A binder at this site had to cover greasy helical side chains while accommodating the acidic and polar groups around them, which are costly to strip of water without offering a partner. The target was a phage tail assembly protein from Eubacteriales, possibly a single domain of it, and the binder was a nanobody. All structures and binding effects described here were computed, and none was measured.

Target sequence: MYQEISLRLNDGSEQKFPFLATGTTAYRYKQVFHQDLMILLNKMENSEDDQTDMTVGDKLAFIMNAQAEKKDMNRLNVDAFLTWADQFDGAELFLHMQEFVTLYLGSRRTTSKPKKEAAQLKGK

Starting nanobody: QVQLVESGGGLVQPGGSLRLSCAASGFTGKNFAMGWFRQDPGKEREFVAALRWRDGSTAYADSVKGRFTISRDNAKNTLYLQMNNPKPEDTAVYYCARSFGGEFSDSERHYAYWGQGTQVTVSS

Residues were numbered sequentially along each chain, without an antibody numbering scheme. Each variant was compared with the parent sequence, meaning the best design up to that point.

The first variant combined asparagine 31 to histidine, arginine 54 to leucine, arginine 109 to tyrosine and tyrosine 111 to aspartate, and it scored below the parent sequence. The binder's Arg109, in CDR3, had lain against target Gln3, hydrogen-bonded to the Glu4 backbone and formed a salt bridge with Glu99. The other three residues had only grazed the target. No reliable binding arrangement emerged, and no mutation could be blamed individually.

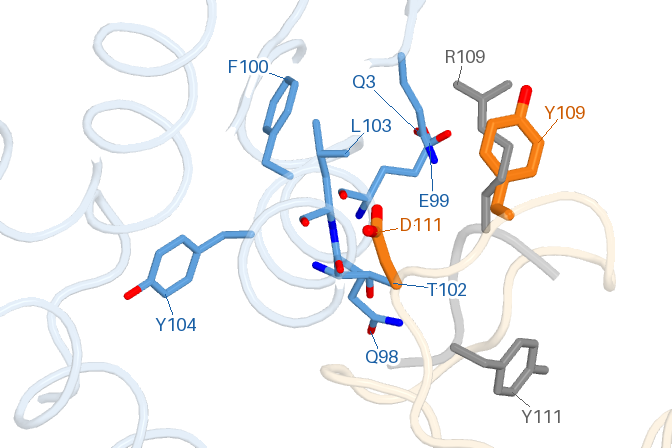
Arginine 109 to tyrosine and tyrosine 111 to aspartate, overlaid on the parent pose near target Gln3, Glu99 and Thr102, with old side chains gray, new ones orange and target residues blue. Only one of the repeated predictions is pictured each time, with dashes for its possible hydrogen bonds; the text follows the consensus of the predictions, so the two can differ.

Phenylalanine 100 to leucine underperformed in silico. This CDR3 ring had rested against target Leu41, Met44, Glu45, Met97, Val101 and Leu105, while its backbone hydrogen-bonded to Gln98. With leucine, the placement became uncertain. A smaller, branched side chain probably could not cover this mostly hydrophobic helical surface as well.

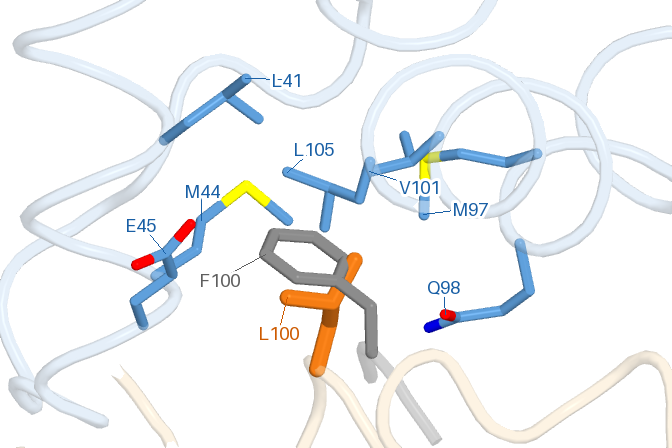
Phenylalanine 100 to leucine among target Leu41, Met44, Met97, Val101 and Leu105.

Asparagine 31 to lysine, in CDR1, scored about level with the parent sequence and was not kept. Asparagine had skimmed target Met44 and Ser47. Lysine also reached Asp49, but only lightly, and formed no salt bridge.

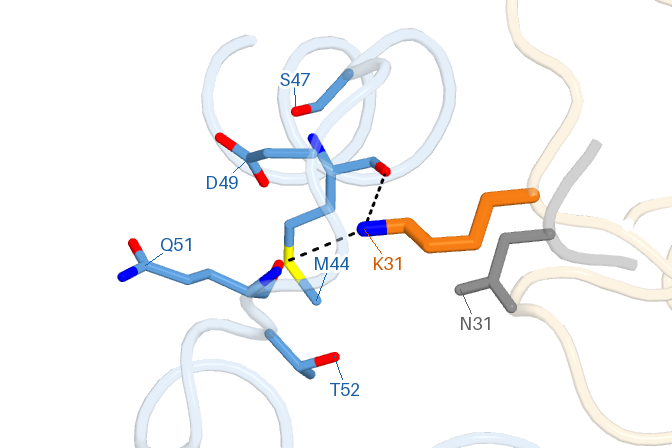
Asparagine 31 to lysine beside target Met44, Ser47 and Asp49.

Serine 99 to threonine scored above the parent sequence and was carried forward. Both versions of this CDR3 residue merely brushed target Gln98, so direct contacts did not explain the gain. The binder shifted on the target, perhaps because the branched threonine altered the loop's preferred shape.

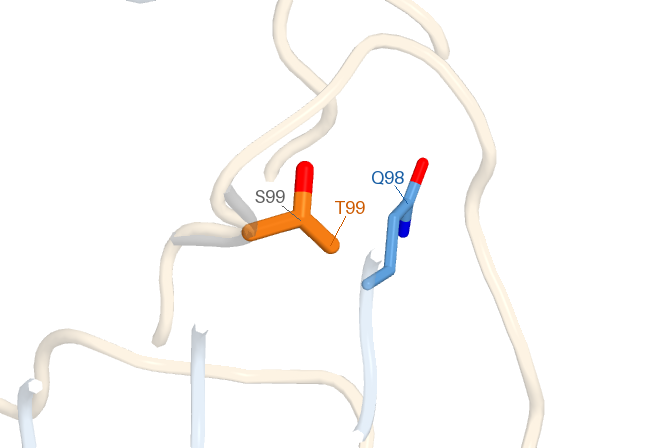
Serine 99 to threonine near target Gln98, with the old binder overlaid on the new pose.

Phenylalanine 100 to leucine, now alongside Thr99, scored far below the parent sequence. The ring had still occupied the patch from target Leu41 to Leu105, and leucine again left no dependable model of the complex. Hydrophobicity alone seemed insufficient here.

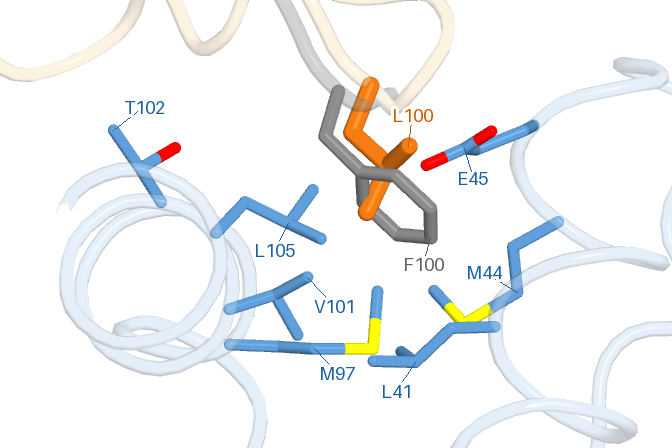
Phenylalanine 100 to leucine near target Leu41, Met44, Val101 and Leu105.

A variant joining asparagine 31 to tryptophan, glycine 101 to valine, glutamate 103 to tyrosine and alanine 112 to proline greatly outperformed the parent sequence in silico and replaced it. Where asparagine had hardly reached target Ser47, Trp31 lay along Ser47, Asp49 and Asp50 and made a backbone-to-backbone hydrogen bond with Ser47. The binder's Val101 turned glycine's glancing contact with Gln98 into packing against Met44 and Gln98, plus a backbone hydrogen bond to the latter.

Tyr103 kept glutamate's backbone bond to target Gln98, added hydrogen bonds to Asp50 and Thr52, and leaned on Asp50, Phe94 and Met97. An uncharged ring with a hydroxyl plausibly suited this mixed acidic and greasy surface. Pro112 extended alanine's contact with Thr102 to Leu105 and bonded through its backbone to target Arg109.

The pose moved as well. Binder Lys30 gained a backbone bond to Ser47, Arg109 settled against Glu99, and Arg98 exchanged its Glu45 salt bridge for a bond to that residue's backbone. Binder Phe100 lost Met97, and Gly102 lost its bond to Gln98. The credit belonged to the four mutations together.

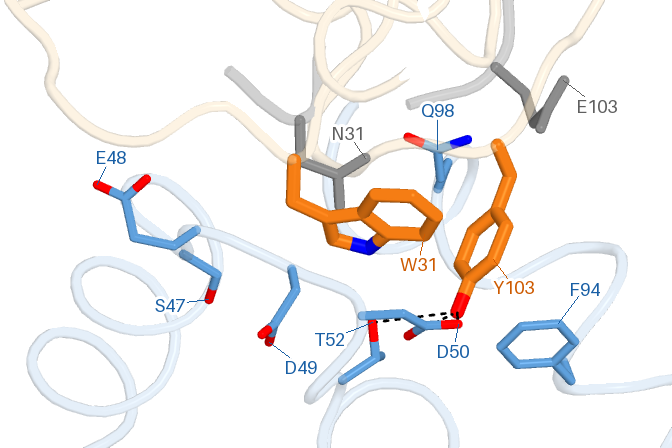
Glutamate 103 to tyrosine and asparagine 31 to tryptophan near target Ser47, Asp49, Asp50, Thr52 and Phe94.

With tyrosine 111 to phenylalanine, the design scored far below the parent sequence. This CDR3 tyrosine had made only faint contact with target Thr102, yet removing its hydroxyl left the binding arrangement unresolved. The contacts offered no explanation, though the hydroxyl may have supported the nanobody's own loop.

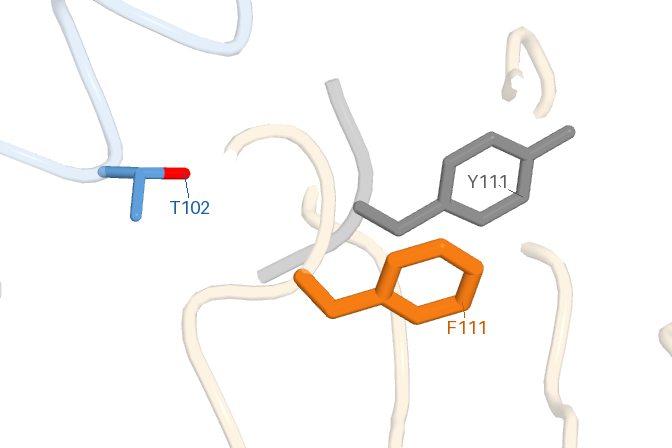
Tyrosine 111 to phenylalanine beside target Thr102.

Phenylalanine 100 to lysine underperformed badly in silico. The ring had covered target Leu41, Met44, Glu45, Val101 and Leu105, whereas lysine yielded no trustworthy placement. Even with Glu45 nearby, a flexible, charged chain was probably a poor match for so much hydrocarbon.

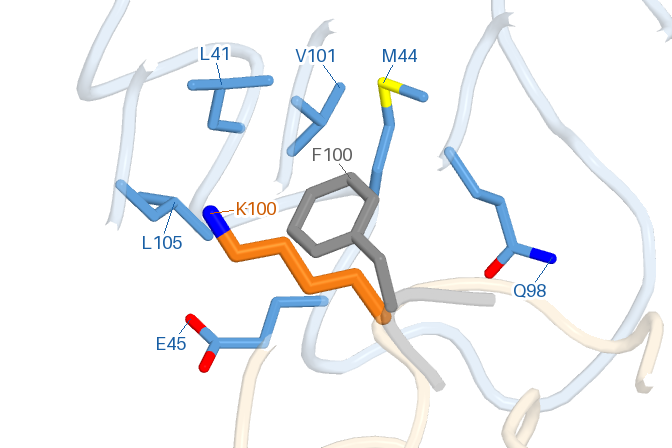
Phenylalanine 100 to lysine, overlaid on the parent pose near target Leu41, Met44, Glu45 and Leu105.

Valine 101 to leucine also scored far below the parent sequence. Leucine retained target Met44 and the backbone bond to Gln98, but traded packing on Gln98 for Met97. Binder Lys30 and Trp31 both lost their hold on Ser47, although Arg98 regained its Glu45 salt bridge. The longer side chain may have pushed CDR1 away from the target loop.

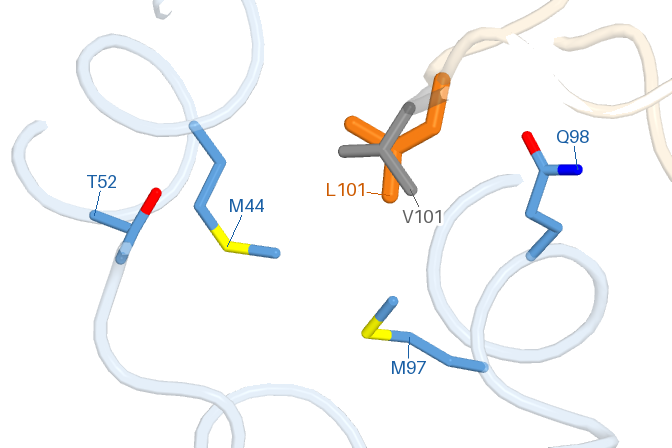
Valine 101 to leucine among target Met44, Met97 and Gln98.

Histidine 110 to serine, in CDR3, outperformed the parent sequence in silico and was adopted. Histidine had pressed against target Gln98 and Glu99, while serine only skirted these and Thr102. Binder Phe100 recovered Met97 but released Leu105, Tyr103 gained packing on Thr52, and Arg109 lost its Glu99 salt bridge. Removing bulk may have let the neighbouring aromatic rings seat better.

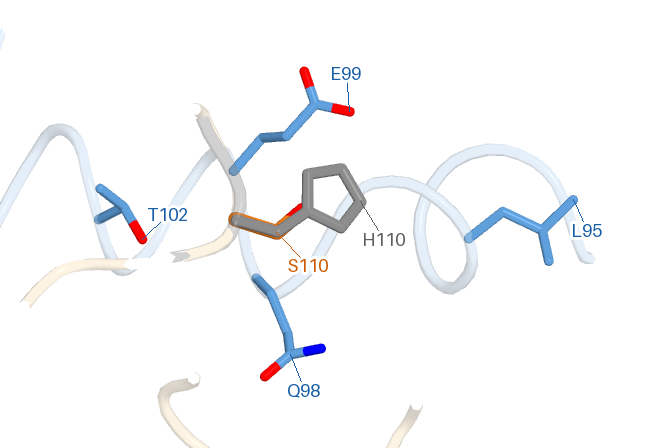
Histidine 110 to serine near target Gln98, Glu99 and Thr102.

Lysine 30 to histidine, phenylalanine 100 to leucine, tyrosine 103 to phenylalanine and proline 112 to serine together scored far below the parent sequence. The original residues had engaged target Ser47, the hydrophobic patch, Asp50 and Thr52, and Thr102 and Leu105, respectively. The variant had no convincing pose. Leu100 had already underperformed alone, so the cost of the others, including the missing tyrosine hydroxyl, remained unknown.

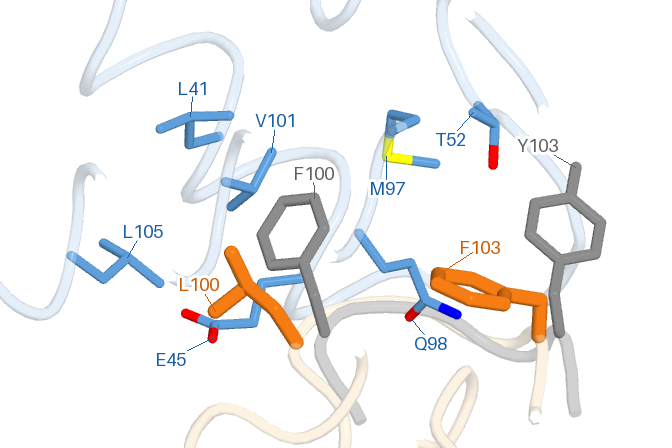
Tyrosine 103 to phenylalanine and phenylalanine 100 to leucine, overlaid on the parent pose near target Leu41, Thr52, Met97 and Gln98.

Tyrosine 113 to threonine underperformed in silico. This CDR3 tyrosine had both lain against target Glu45 and hydrogen-bonded to it. Threonine, apparently too short despite its own hydroxyl, made no lasting contact. Binder Phe100 lost Met97, and the return of Arg98's salt bridge to Glu45 did not compensate.

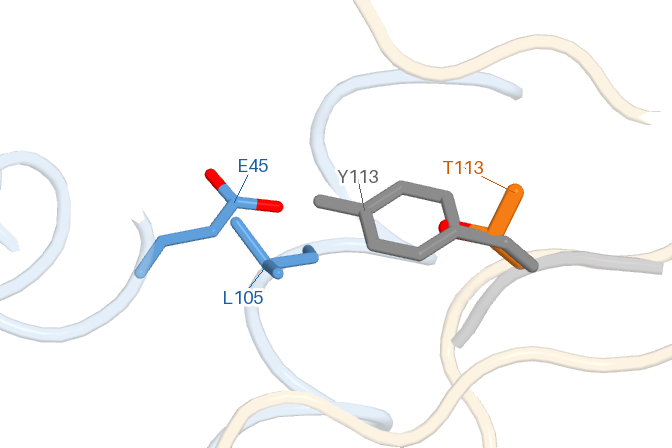
Tyrosine 113 to threonine near target Glu45 and Leu105.

Far below the parent sequence scored proline 112 to arginine. Proline had nestled against target Thr102 and Leu105 and bonded through its backbone to target Arg109. The mutant could not be placed reliably, perhaps because a long cation crowded a spot that had accommodated alanine and proline, beside a like charge.

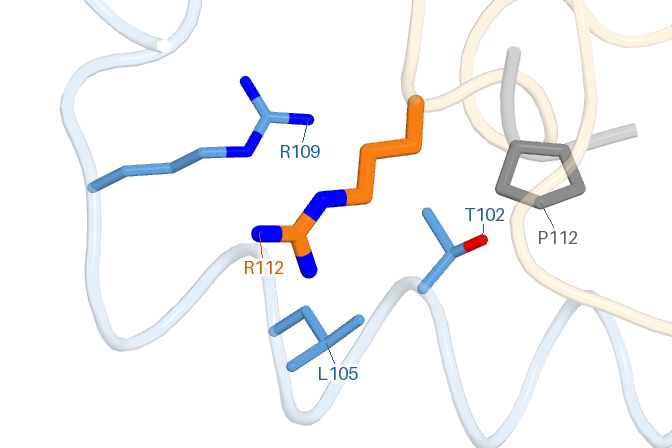
Proline 112 to arginine near target Thr102, Leu105 and Arg109.

Tyrosine 111 to arginine underperformed by a wide margin in silico. Tyrosine's marginal contact with target Thr102 gave way to an uncertain complex. As with phenylalanine, this suggested a structural role that the interface contacts did not reveal.

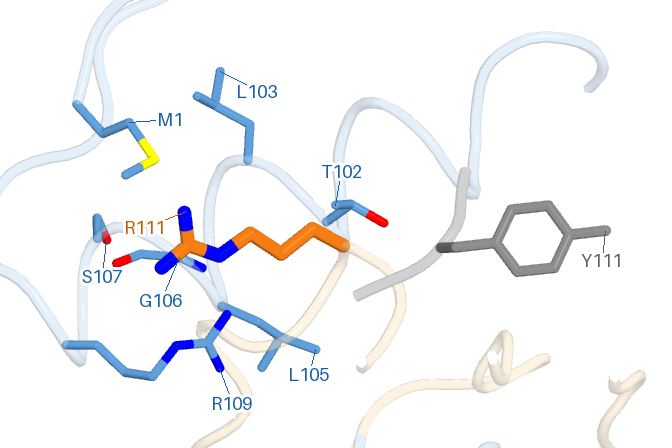
Tyrosine 111 to arginine, overlaid on the parent pose near target Thr102, Leu105 and Arg109.

Combining glycine 29 to serine, arginine 109 to tyrosine, proline 112 to histidine and tyrosine 113 to glycine gave a variant that scored far below the parent sequence. Gly29 in CDR1 had passed close to target Asn46, Ser47 and Glu48. Binder Arg109 had engaged Gln3, Glu4, Glu99 and Thr102, Pro112 had met Thr102 and Leu105, and Tyr113 had held Glu45. No credible arrangement remained, and the individual effects could not be separated.

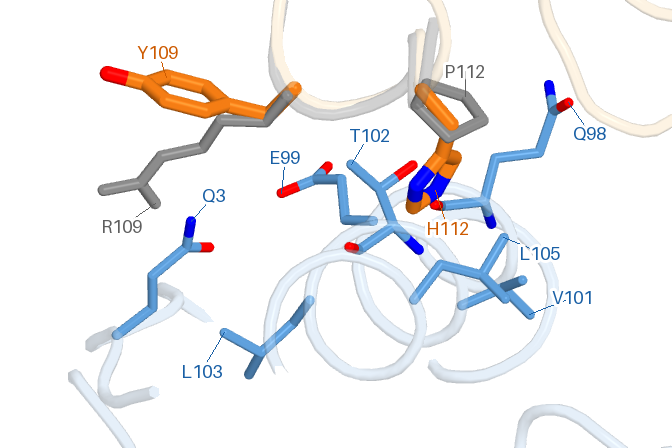
Arginine 109 to tyrosine and proline 112 to histidine, overlaid on the parent pose near target Gln3, Glu99, Thr102 and Leu105.

The best design carried Trp31, Thr99, Val101, Tyr103, Ser110 and Pro112. It scored far above the starting nanobody, with a confidently predicted interface.

Final sequence: QVQLVESGGGLVQPGGSLRLSCAASGFTGKWFAMGWFRQDPGKEREFVAALRWRDGSTAYADSVKGRFTISRDNAKNTLYLQMNNPKPEDTAVYYCARTFVGYFSDSERSYPYWGQGTQVTVSS

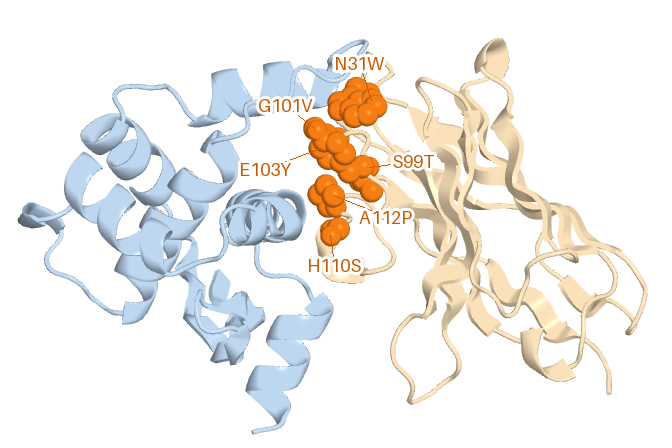
The final complex, with the target pale blue, the binder pale orange and side chains that differ from the start as orange spheres.

The predictions favored a binder with phenylalanine at position 100, covering target Leu41, Met44, Met97 and Val101, and a compact valine at 101, with the CDR3 backbone bonded to target Gln98. Toward the acidic target loop, they favored aromatics able to donate hydrogen bonds: Trp31 and Tyr103 both bonded to Asp50 and Thr52 in the final model. Those two and Pro112 were supported only as part of a group. Single mutations supported threonine at 99, a small serine at 110, tyrosine at 111 and a tyrosine at 113 reaching target Glu45. Binder Thr28, Lys30, Arg54, Arg98 and Arg109 supplied further hydrogen bonds.

The changes to avoid, by these predictions, were leucine or lysine at binder position 100, leucine at 101, phenylalanine or arginine at 111, arginine at 112 and a short side chain at 113. Close fit appeared to matter more than charge pairing, since two improvements each gave up a salt bridge.